The target was the ParB-like protein from Bradyrhizobium diazoefficiens.

Target sequence: MAQIGTFTRAEDGSYTGTIKTLLLNIKVRFLPTEPSDNEKAPDLRVMAGNVEIGAAWQRTSKENTVYHSVKLDDPSFPAPIYANLVAVDDGYALVWSR

Starting antibody Fv, numbered sequentially along each chain: VH: EVKLHQSGAELVNPGASVKISCKAPGYSIKGAYIEWVKQRPGHGLEWIGEIEGGTGNTNYNEKFKDKATFTADTSSNTAYMQLSSLTSDDSAVYYCAKDFFGYWGQGTTVTVSS VL: DIELTQSPSSMYASLGERVTITCKASQDISEFFNWFQQKPGKSPKTLIYHTSKLKDGVPSRFSGSGSGQDYSLIISSLEFEDMGIYYCLQEGQYYSTFGGGTKLELK

The two are predicted to dock like this:
């Protein structure tokens, strides 16, 4: 597992940061979605500028910590990228897992 | 509330270097982004660049690439900007800001004497 | 490079007046757009982030709007404490750009 980004949370519940991988170096925002009756609807949209590149779902770990499960999926990617947005110190880390 | 504290005013000779510190007491820089901004009288605000505190990754305005160097020291929880080869054009107030301009420091006045 | 043209460069306004300050970008930009207030001898203070989001502690008479190339800061009813210089900022992928500033003075 590897950290691919550092994020900060704004007052409106959005997250902003940079995703850095071998091929990516993009500023990204996680934006809260409108409330939904659908339990499967994402809690956050993932935006690079005006381009939606993914979604995130709020989860609770076995240790009762809240995090987000993240899927990044864009036609330019060879395959979807799966990651977790987790709290670390006073910020947030995007951690890639295979 | 987040409050940023910058190092004090500097009076320096042309050709010298200066290093400005920026600290957010009670907050870890590992999860933070620090922006640096220049303000000369009559010239408004200019973005110098940013540093990601936990990784040390930097992004510089091309105009300042050979002038400014950012570092972050996670052990002291402090971000730094070094300005080199100072000239009168470098006399300004310099600000740090945290987390994409969410919070601003008080400013550091740098005066380059003749 | 993205340039921001902020208008007007200075203005006079009366207490209670509706004030509008604009920034025009040289090309379409994303919603990463901010407004700041700077009083004499003080650091800038964030008023609006993400085009229209009001920073905590900022009076509700301030609002922001815009899209594409055209962005505005509105003060619905000017108060004496609102005198100062206002700056817009766009945050790009690689480069952030400030507008030239608007000095707001009491008429």
């Amino acid at each position: 597992m590897a950290q691919i980004g550092t994020f900060t949370r704004a007052e409106d519940g959005s997250y902003t940061g940079t995703i850095k991988t071998l091929l990516l170096n993009i500023k990204v925002r996680f934006l809260p979605t409108e409330p939904s009756d659908n339990e499967k609807a994402p809690d956050l949209r993932v935006m690079a500028g005006n381009v939606e590149i993914g979604a995130a779902w709020q989860r609770t770990s076995k240790e009762n910590t809240v995090y987000h499960s993240v899927k990044l999926d864009d036609p330019s990617f060879p395959a979807p990228i799966y990651a977790n947005l987790v709290a670390v110190d006073d910020g947030y880390a995007l951690v890639w897992s295979r | 509330e987040v409050k940023l504290h910058q190092s004090g005013a500097e009076l320096v000779n042309p050709g010298a270097s200066v290093k400005i510190s920026c600290k957010a007491p009670g907050y870890s820089i590992k999860g933070a982004y620090i922006e640096w901004v220049k303000q000369r009288p009559g010239h408004g605000l200019e973005w110098i660049g940013e540093i990601e505190g936990g990784t040390g990754n930097t992004n510089y305005n091309e105009k300042f690439k050979d002038k400014a160097t950012f570092t972050a020291d996670t052990s002291s929880n402090t971000a730094y900007m070094q300005l080199s080869s100072l000239t009168s054009d470098d006399s300004a107030v310099y600000y740090c800001a945290k987390d994409f301009f969410g919070y601003w420091g008080q400013g550091t006045t740098v005066t380059v004497s003749s | 490079d993205i340039e921001l043209t902020q208008s007007p460069s200075s203005m006079y306004a009366s207490l209670g007046e509706r004030v509008t300050i604009t920034c025009k970008a040289s090309q379409d930009i994303s919603e990463f757009f901010n407004w700041f207030q700077q009083k004499p001898g003080k650091s800038p203070k964030t008023l609006i982030y993400h085009t229209s989001k009001l920073k905590d502690g900022v009076p509700s008479r301030f609002s922001g709007s815009g899209s594409g190339q055209d962005y505005s800061l509105i003060i619905s009813s000017l108060e004496f404490e609102d005198m100062g210089i206002y700056y817009c900022l766009q945050e790009g992928q690689y480069y952030s750009t400030f507008g030239g500033g608007t000095k707001l003075e009491l008429k």

All structures were modeled, so every effect on binding described here is a prediction rather than a measurement.

## Candidate 1

VH p.Asn57Glu + VH p.Phe100Trp + VL p.Thr51Ile was expected to hurt binding greatly. In the starting design, VH Asn57 lay against target Lys20 and VH Phe100 against target Thr16 and Gly17, while VL Thr51 had no consistent partner. The candidate could not be placed reliably, leaving the cause unclear, and the starting design remained the reference.

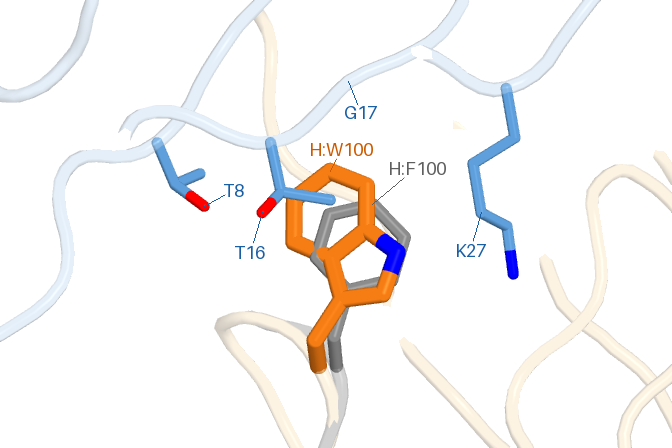
VH p.Phe100Trp is overlaid on the earlier pose near target Thr8, Thr16, Gly17 and Lys27, with the old side chain gray, the new one orange and target residues blue. Throughout, dashed lines are the polar contacts of just the one model drawn; the discussion ignores those that don't recur across predictions.

## Candidate 2

VH p.Gly31Phe + VH p.Asn57Glu + VH p.Phe100Trp was expected to help. In CDR-H1, VH Gly31 had only grazed the target, whereas phenylalanine rested against target Thr6, Phe7, Val88, Asp90, Gly91 and Tyr92. VH Glu57 formed a salt bridge with target Lys20, and VH Trp100 lay along target Lys27, Val28 and Arg29. The pose shifted, with VH Tyr33 leaving target Thr6 and VH Lys30 pairing with target Asp90.

Filling a partly hydrophobic patch with a ring was a plausible source of the gain, although no mutation was isolated. This candidate became the reference.

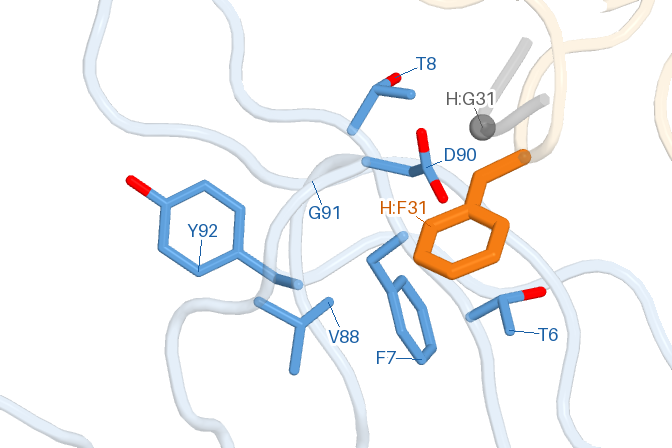
VH p.Gly31Phe is shown with target Thr6, Phe7, Thr8, Val88, Asp90, Gly91 and Tyr92, the old binder overlaid on the new pose.

## Candidate 3

With VH p.Glu52Tyr + VL p.Phe32Ser + VL p.Lys53Val, binding was expected to suffer badly. VH Glu52 had formed a salt bridge with target Lys20, and VL Phe32 had covered target Arg29, Met47 and Gly49. Losing that charge and that surface may have outweighed any relief from removing VL Lys53 beside the similarly charged target Arg45. No dependable pose emerged, and the reference was kept.

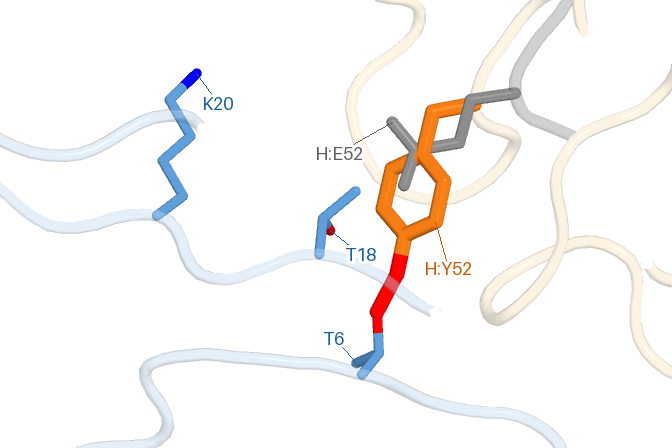
VH p.Glu52Tyr is shown near target Thr6, Thr18 and Lys20.

## Candidate 4

VH p.Phe31Leu + VH p.Tyr103Met + VL p.Ile29Leu was also expected to hurt severely. VH Phe31 had occupied the patch around target Phe7 and Tyr92, VH Tyr103 had brushed target Ala10 and Glu11, and the VL Ile29 backbone had hydrogen-bonded to target Asn50. Leucine may have matched the patch less well than a flat ring, but without a reliable pose this stayed conjecture. None was retained.

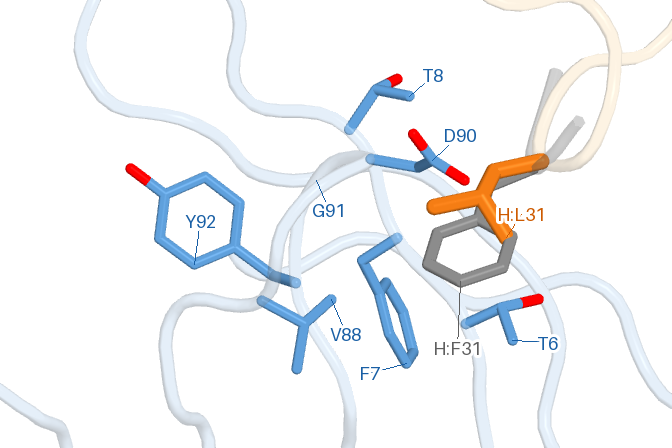
VH p.Phe31Leu is shown among target Thr6, Phe7, Thr8, Val88, Asp90, Gly91 and Tyr92.

## Candidate 5

A large loss in binding was expected from VL p.Tyr49Ser + VL p.Gln93Glu. The framework residue VL Tyr49 had hydrogen-bonded to target Asp12, which serine was probably too short to reach. VL Gln93 had lain along target Ile26 and Lys27, bonding to the latter's backbone, and glutamate lacks its side-chain hydrogen donor. The complex could not be modeled with confidence, and both mutations were dropped.

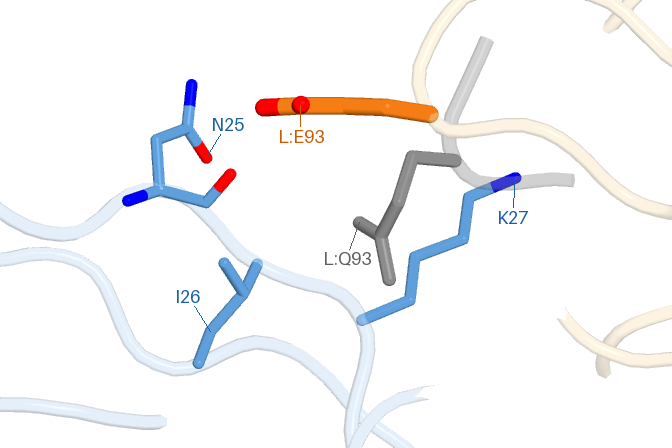
VL p.Gln93Glu is shown beside target Asn25, Ile26 and Lys27.

## Candidate 6

VL p.Thr51Ile alone was expected to make little difference. Threonine had no stable contact at this CDR-L2 position, and isoleucine only skimmed target Asn50. This tolerance suggested that candidates 1 and 2 had differed mainly because of VH Phe31, although the background was no longer the same. The reference stood.

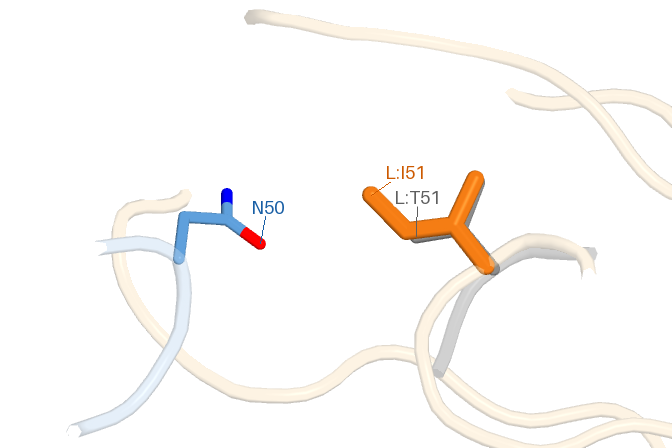
VL p.Thr51Ile is shown near target Asn50.

## Candidate 7

VH p.Phe31Met + VL p.Phe32Trp + VL p.Tyr94Asn was expected to hurt. VH Met31 still met target Thr6, Val88 and Gly91 but no longer packed against Phe7, Asp90 or Tyr92. VL Trp32 gave up target Met47, spread toward target Lys27, Val28 and Ala48, and bonded to the target Gly49 backbone. VL Asn94 lost a marginal contact with target Asn25. Lost aromatic packing at VH position 31 may have contributed, and the candidate was set aside.

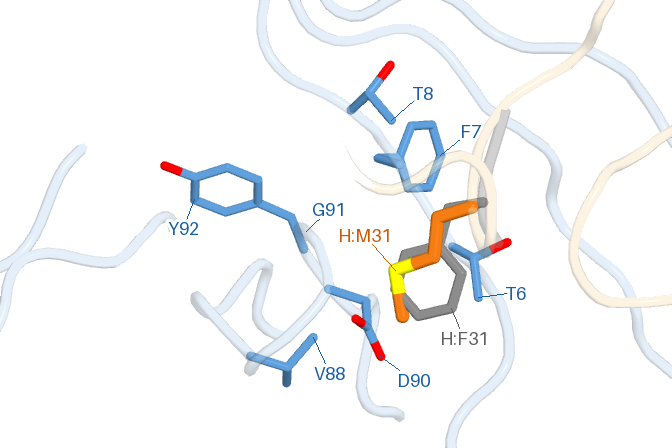
VH p.Phe31Met is shown with target Thr6, Phe7, Thr8, Val88, Asp90, Gly91 and Tyr92.

## Candidate 8

The combination VH p.Tyr33Asp + VH p.Asp99Asn + VL p.Tyr49Leu was expected to hurt substantially. VH Tyr33 had packed against target Thr18 and Lys27, while VH Asp99 and VL Tyr49 had hydrogen-bonded to target Thr8 and Asp12, respectively. The mutations removed both rings and neutralized the acid at VH position 99, possibly weakening several attachments at once. No trustworthy pose resulted, and nothing was carried forward.

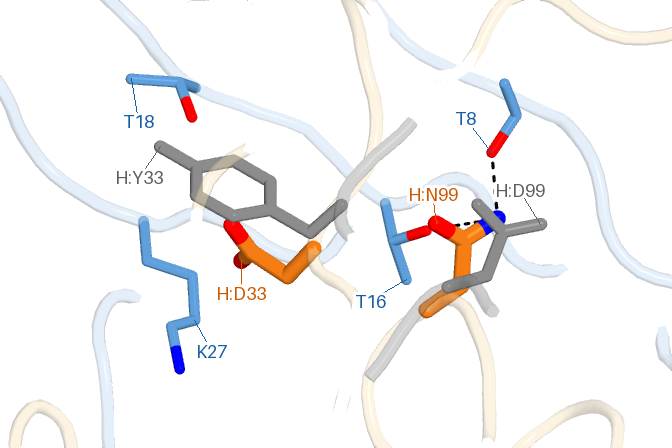
VH p.Asp99Asn + VH p.Tyr33Asp is shown near target Thr8, Thr16, Thr18 and Lys27.

## Candidate 9

VL p.Gly92Thr was expected neither to help nor to hurt appreciably. The glycine backbone in CDR-L3 had hydrogen-bonded to target Lys27, which threonine scarcely reached. VL Ile29 also lost its bond to target Asn50, while VL Asp56 settled against target Asp12. Those backbone bonds thus appeared dispensable or compensated. The reference was unchanged.

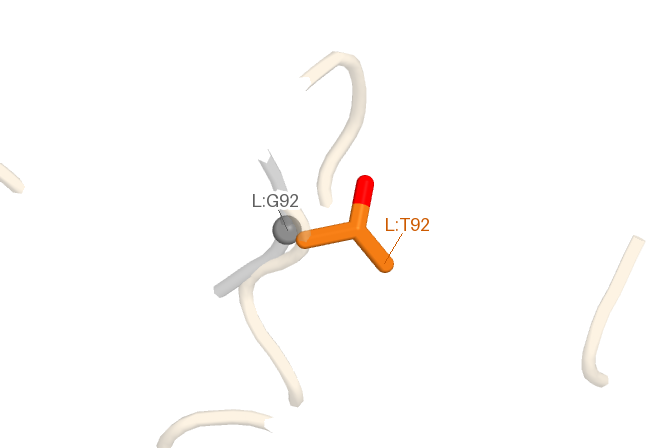
VL p.Gly92Thr is shown with no target residue close enough to be drawn.

## Candidate 10

Binding was expected to be hurt heavily by VH p.Phe31Gly + VH p.Glu57Ser. Glycine left the patch around target Phe7 largely empty, and VH Ser57 traded the salt bridge to target Lys20 for a hydrogen bond to target Asn25. The pose moved, also separating VH Glu52 from target Lys20, VH Ser28 from target Asp90 and VH Asp99 from target Thr8. The ring and the acid, separately or together, apparently held the binder in position, and both were kept.

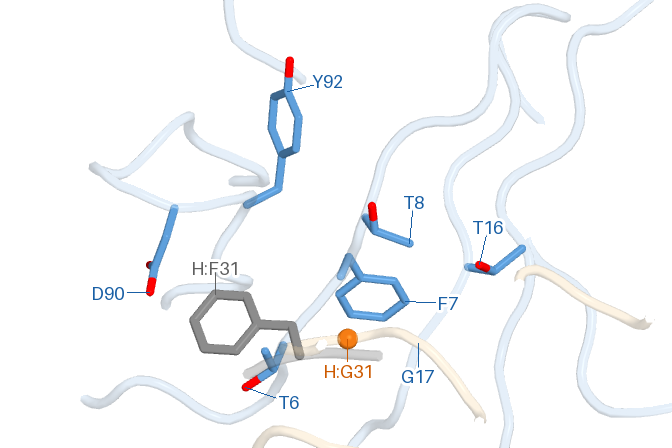
VH p.Phe31Gly is shown near target Thr6, Phe7, Thr8, Thr16, Gly17, Asp90 and Tyr92.

## Candidate 11

VL p.Ser30His + VL p.Glu31Ser was expected to hurt sharply. VL Ser30 had shared a backbone-to-backbone hydrogen bond with target Asn50, to which histidine instead bonded through its side chain. VL Ser31 lost the glutamate's faint contacts with target Gly49 and Asn50. Farther away, VH Tyr33 lost its packing with target Lys27, as did VH Trp100 with target Arg29, suggesting that changes in CDR-L1 had spread across the interface. The pair was rejected.

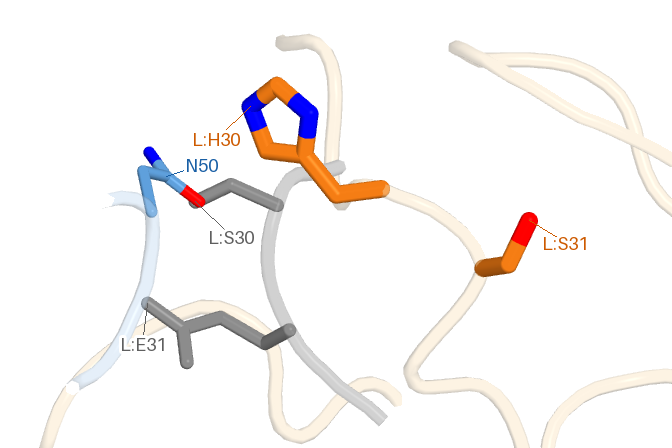
VL p.Ser30His + VL p.Glu31Ser is shown at target Asn50, the old binder overlaid on the new pose.

## Candidate 12

For VH p.Ser28Asn + VH p.Lys30Tyr + VL p.Phe32Trp, the expectation was that binding would be hurt. VH Asn28 stayed against target Asp90 without serine's hydrogen bond, and VH Tyr30 exchanged the salt bridge to that aspartate for packing against target Thr6. VL Trp32 contacted target Leu31 in place of Met47, and VH Phe31 slipped off target Phe7. Depriving the acidic loop of its polar partners was a likely cost, though tryptophan may have contributed. The reference was retained.

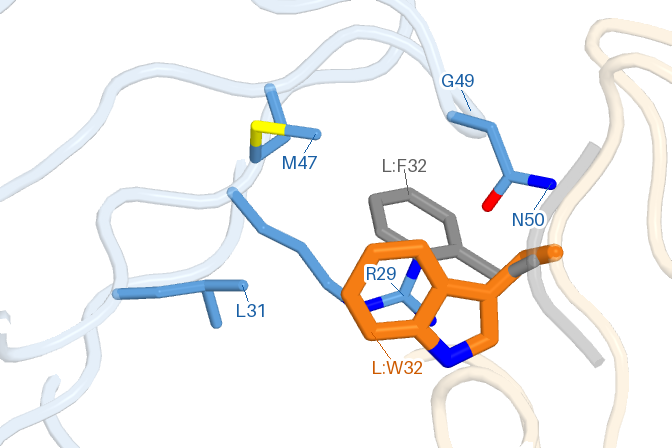
VL p.Phe32Trp is shown with target Arg29, Leu31, Met47, Gly49 and Asn50.

## Candidate 13

VH p.Trp100Phe + VL p.Phe32Gln was expected to help binding. Restored in CDR-H3, VH Phe100 left target Val28 but reached Thr16 and Gly17, kept Lys27 and Arg29, and bonded to Arg29 through its own backbone. VL Gln32 gave up target Met47 while adding hydrogen bonds to target Arg29 and the Gly49 backbone. A smaller ring beside an amide that can both donate and accept hydrogen bonds seemed to suit the arginine's surroundings. Their contributions were not separated, and both entered the new reference.

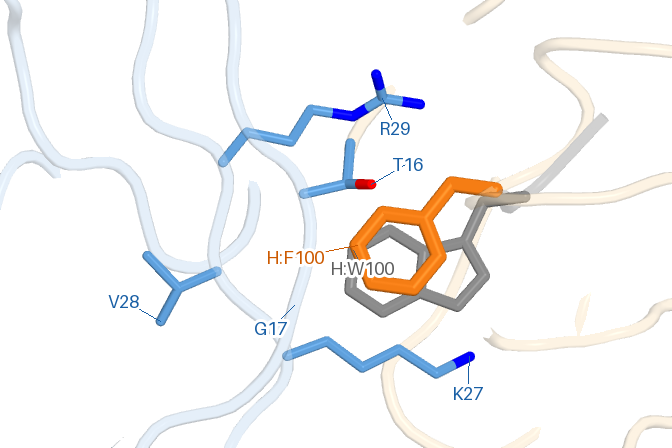
VH p.Trp100Phe is shown with target Thr16, Gly17, Lys27, Val28 and Arg29.

## Candidate 14

The single mutation VL p.Glu31Pro was expected to hurt greatly. Glutamate had only brushed target Gly49 and Asn50, and proline packed against Asn50. Elsewhere, VH Glu52 lost a hydrogen bond to target Thr18, and VL Lys53 lost its packing with target Leu31. These changes hardly explained so large an effect, although proline may have strained the CDR-L1 backbone. It was not adopted.

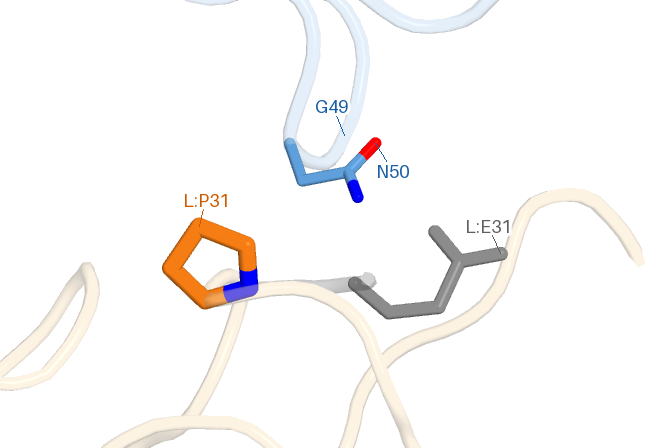
VL p.Glu31Pro is shown beside target Gly49 and Asn50, the old binder overlaid on the new pose.

## Candidate 15

VH p.Ala32Leu + VH p.Phe100Tyr was expected to do considerable harm. VH Leu32, like alanine, made only glancing contact with target Thr8. VH Tyr100 gained a hydrogen bond to the target Gly17 backbone but lost packing with Gly17 and Arg29. VH Ser28 also lost its hydrogen bond to target Asp90, and VH Lys30 its salt bridge. Either the added bulk in CDR-H1 or the new hydroxyl could have disturbed the fit, and neither was kept.

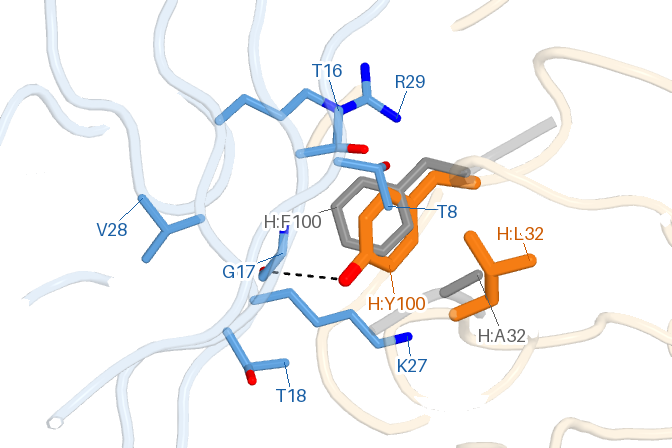
VH p.Phe100Tyr + VH p.Ala32Leu is shown near target Thr8, Thr16, Gly17, Thr18, Lys27, Val28 and Arg29.

## Candidate 16

On its own, VH p.Tyr33Trp was expected to help. Tyrosine had packed against target Thr18 and Lys27, and tryptophan kept the lysine contact while hydrogen-bonding to Thr18. VH Glu52 gave up its own bond to that threonine, and VH Glu57 gained one to target Asn25. The indole probably suited this site by offering both a broad face for the lysine chain and a hydrogen donor. This candidate became the reference.

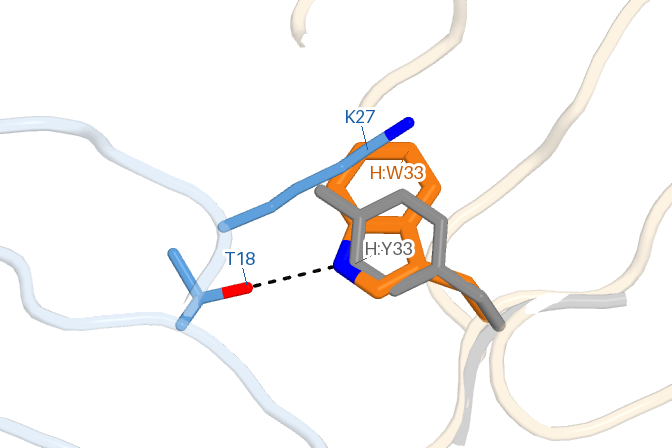
VH p.Tyr33Trp is shown with target Thr18 and Lys27.

## Final design and target preferences

Candidate 16 was the best overall. It carried VH p.Gly31Phe + VH p.Tyr33Trp + VH p.Asn57Glu + VL p.Phe32Gln, had a confidently modeled interface, and was expected to bind far better than the starting design.

Final sequence: VH: EVKLHQSGAELVNPGASVKISCKAPGYSIKFAWIEWVKQRPGHGLEWIGEIEGGTGETNYNEKFKDKATFTADTSSNTAYMQLSSLTSDDSAVYYCAKDFFGYWGQGTTVTVSS VL: DIELTQSPSSMYASLGERVTITCKASQDISEQFNWFQQKPGKSPKTLIYHTSKLKDGVPSRFSGSGSGQDYSLIISSLEFEDMGIYYCLQEGQYYSTFGGGTKLELK

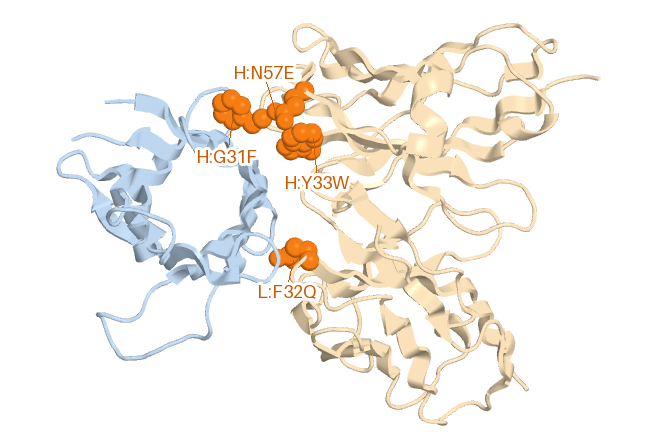
The whole final complex is shown with the target pale blue, the binder pale orange and side chains that differ from the start as orange spheres.

The predictions favored aromatic side chains against the target's strands: VH Phe31 at target Phe7 and Tyr92, VH Trp33 at target Thr18 and Lys27, and VH Phe100 between target Thr16 and Arg29. Around these, they favored complementary charges, with VH Glu52 and Glu57 at target Lys20, VH Glu50 at target Lys27, VL Glu91 at target Arg29 and VH Lys30 at target Asp90. Hydrogen bonds completed the preferred interface, from VH Ser28 to target Asp90, VH Asp99 to target Thr8, VL Gln32 to target Arg29 and Gly49, and VL Tyr49 to target Asp12.

The predictions disfavored proline at VL position 31. They also disfavored combinations that removed the ring at VH position 31, stripped the partners of target Lys20 or Asp90, replaced VL Tyr49 or altered VL Ser30, although those effects were never isolated. Larger side chains at VL positions 51 and 92 were tolerated without predicted benefit.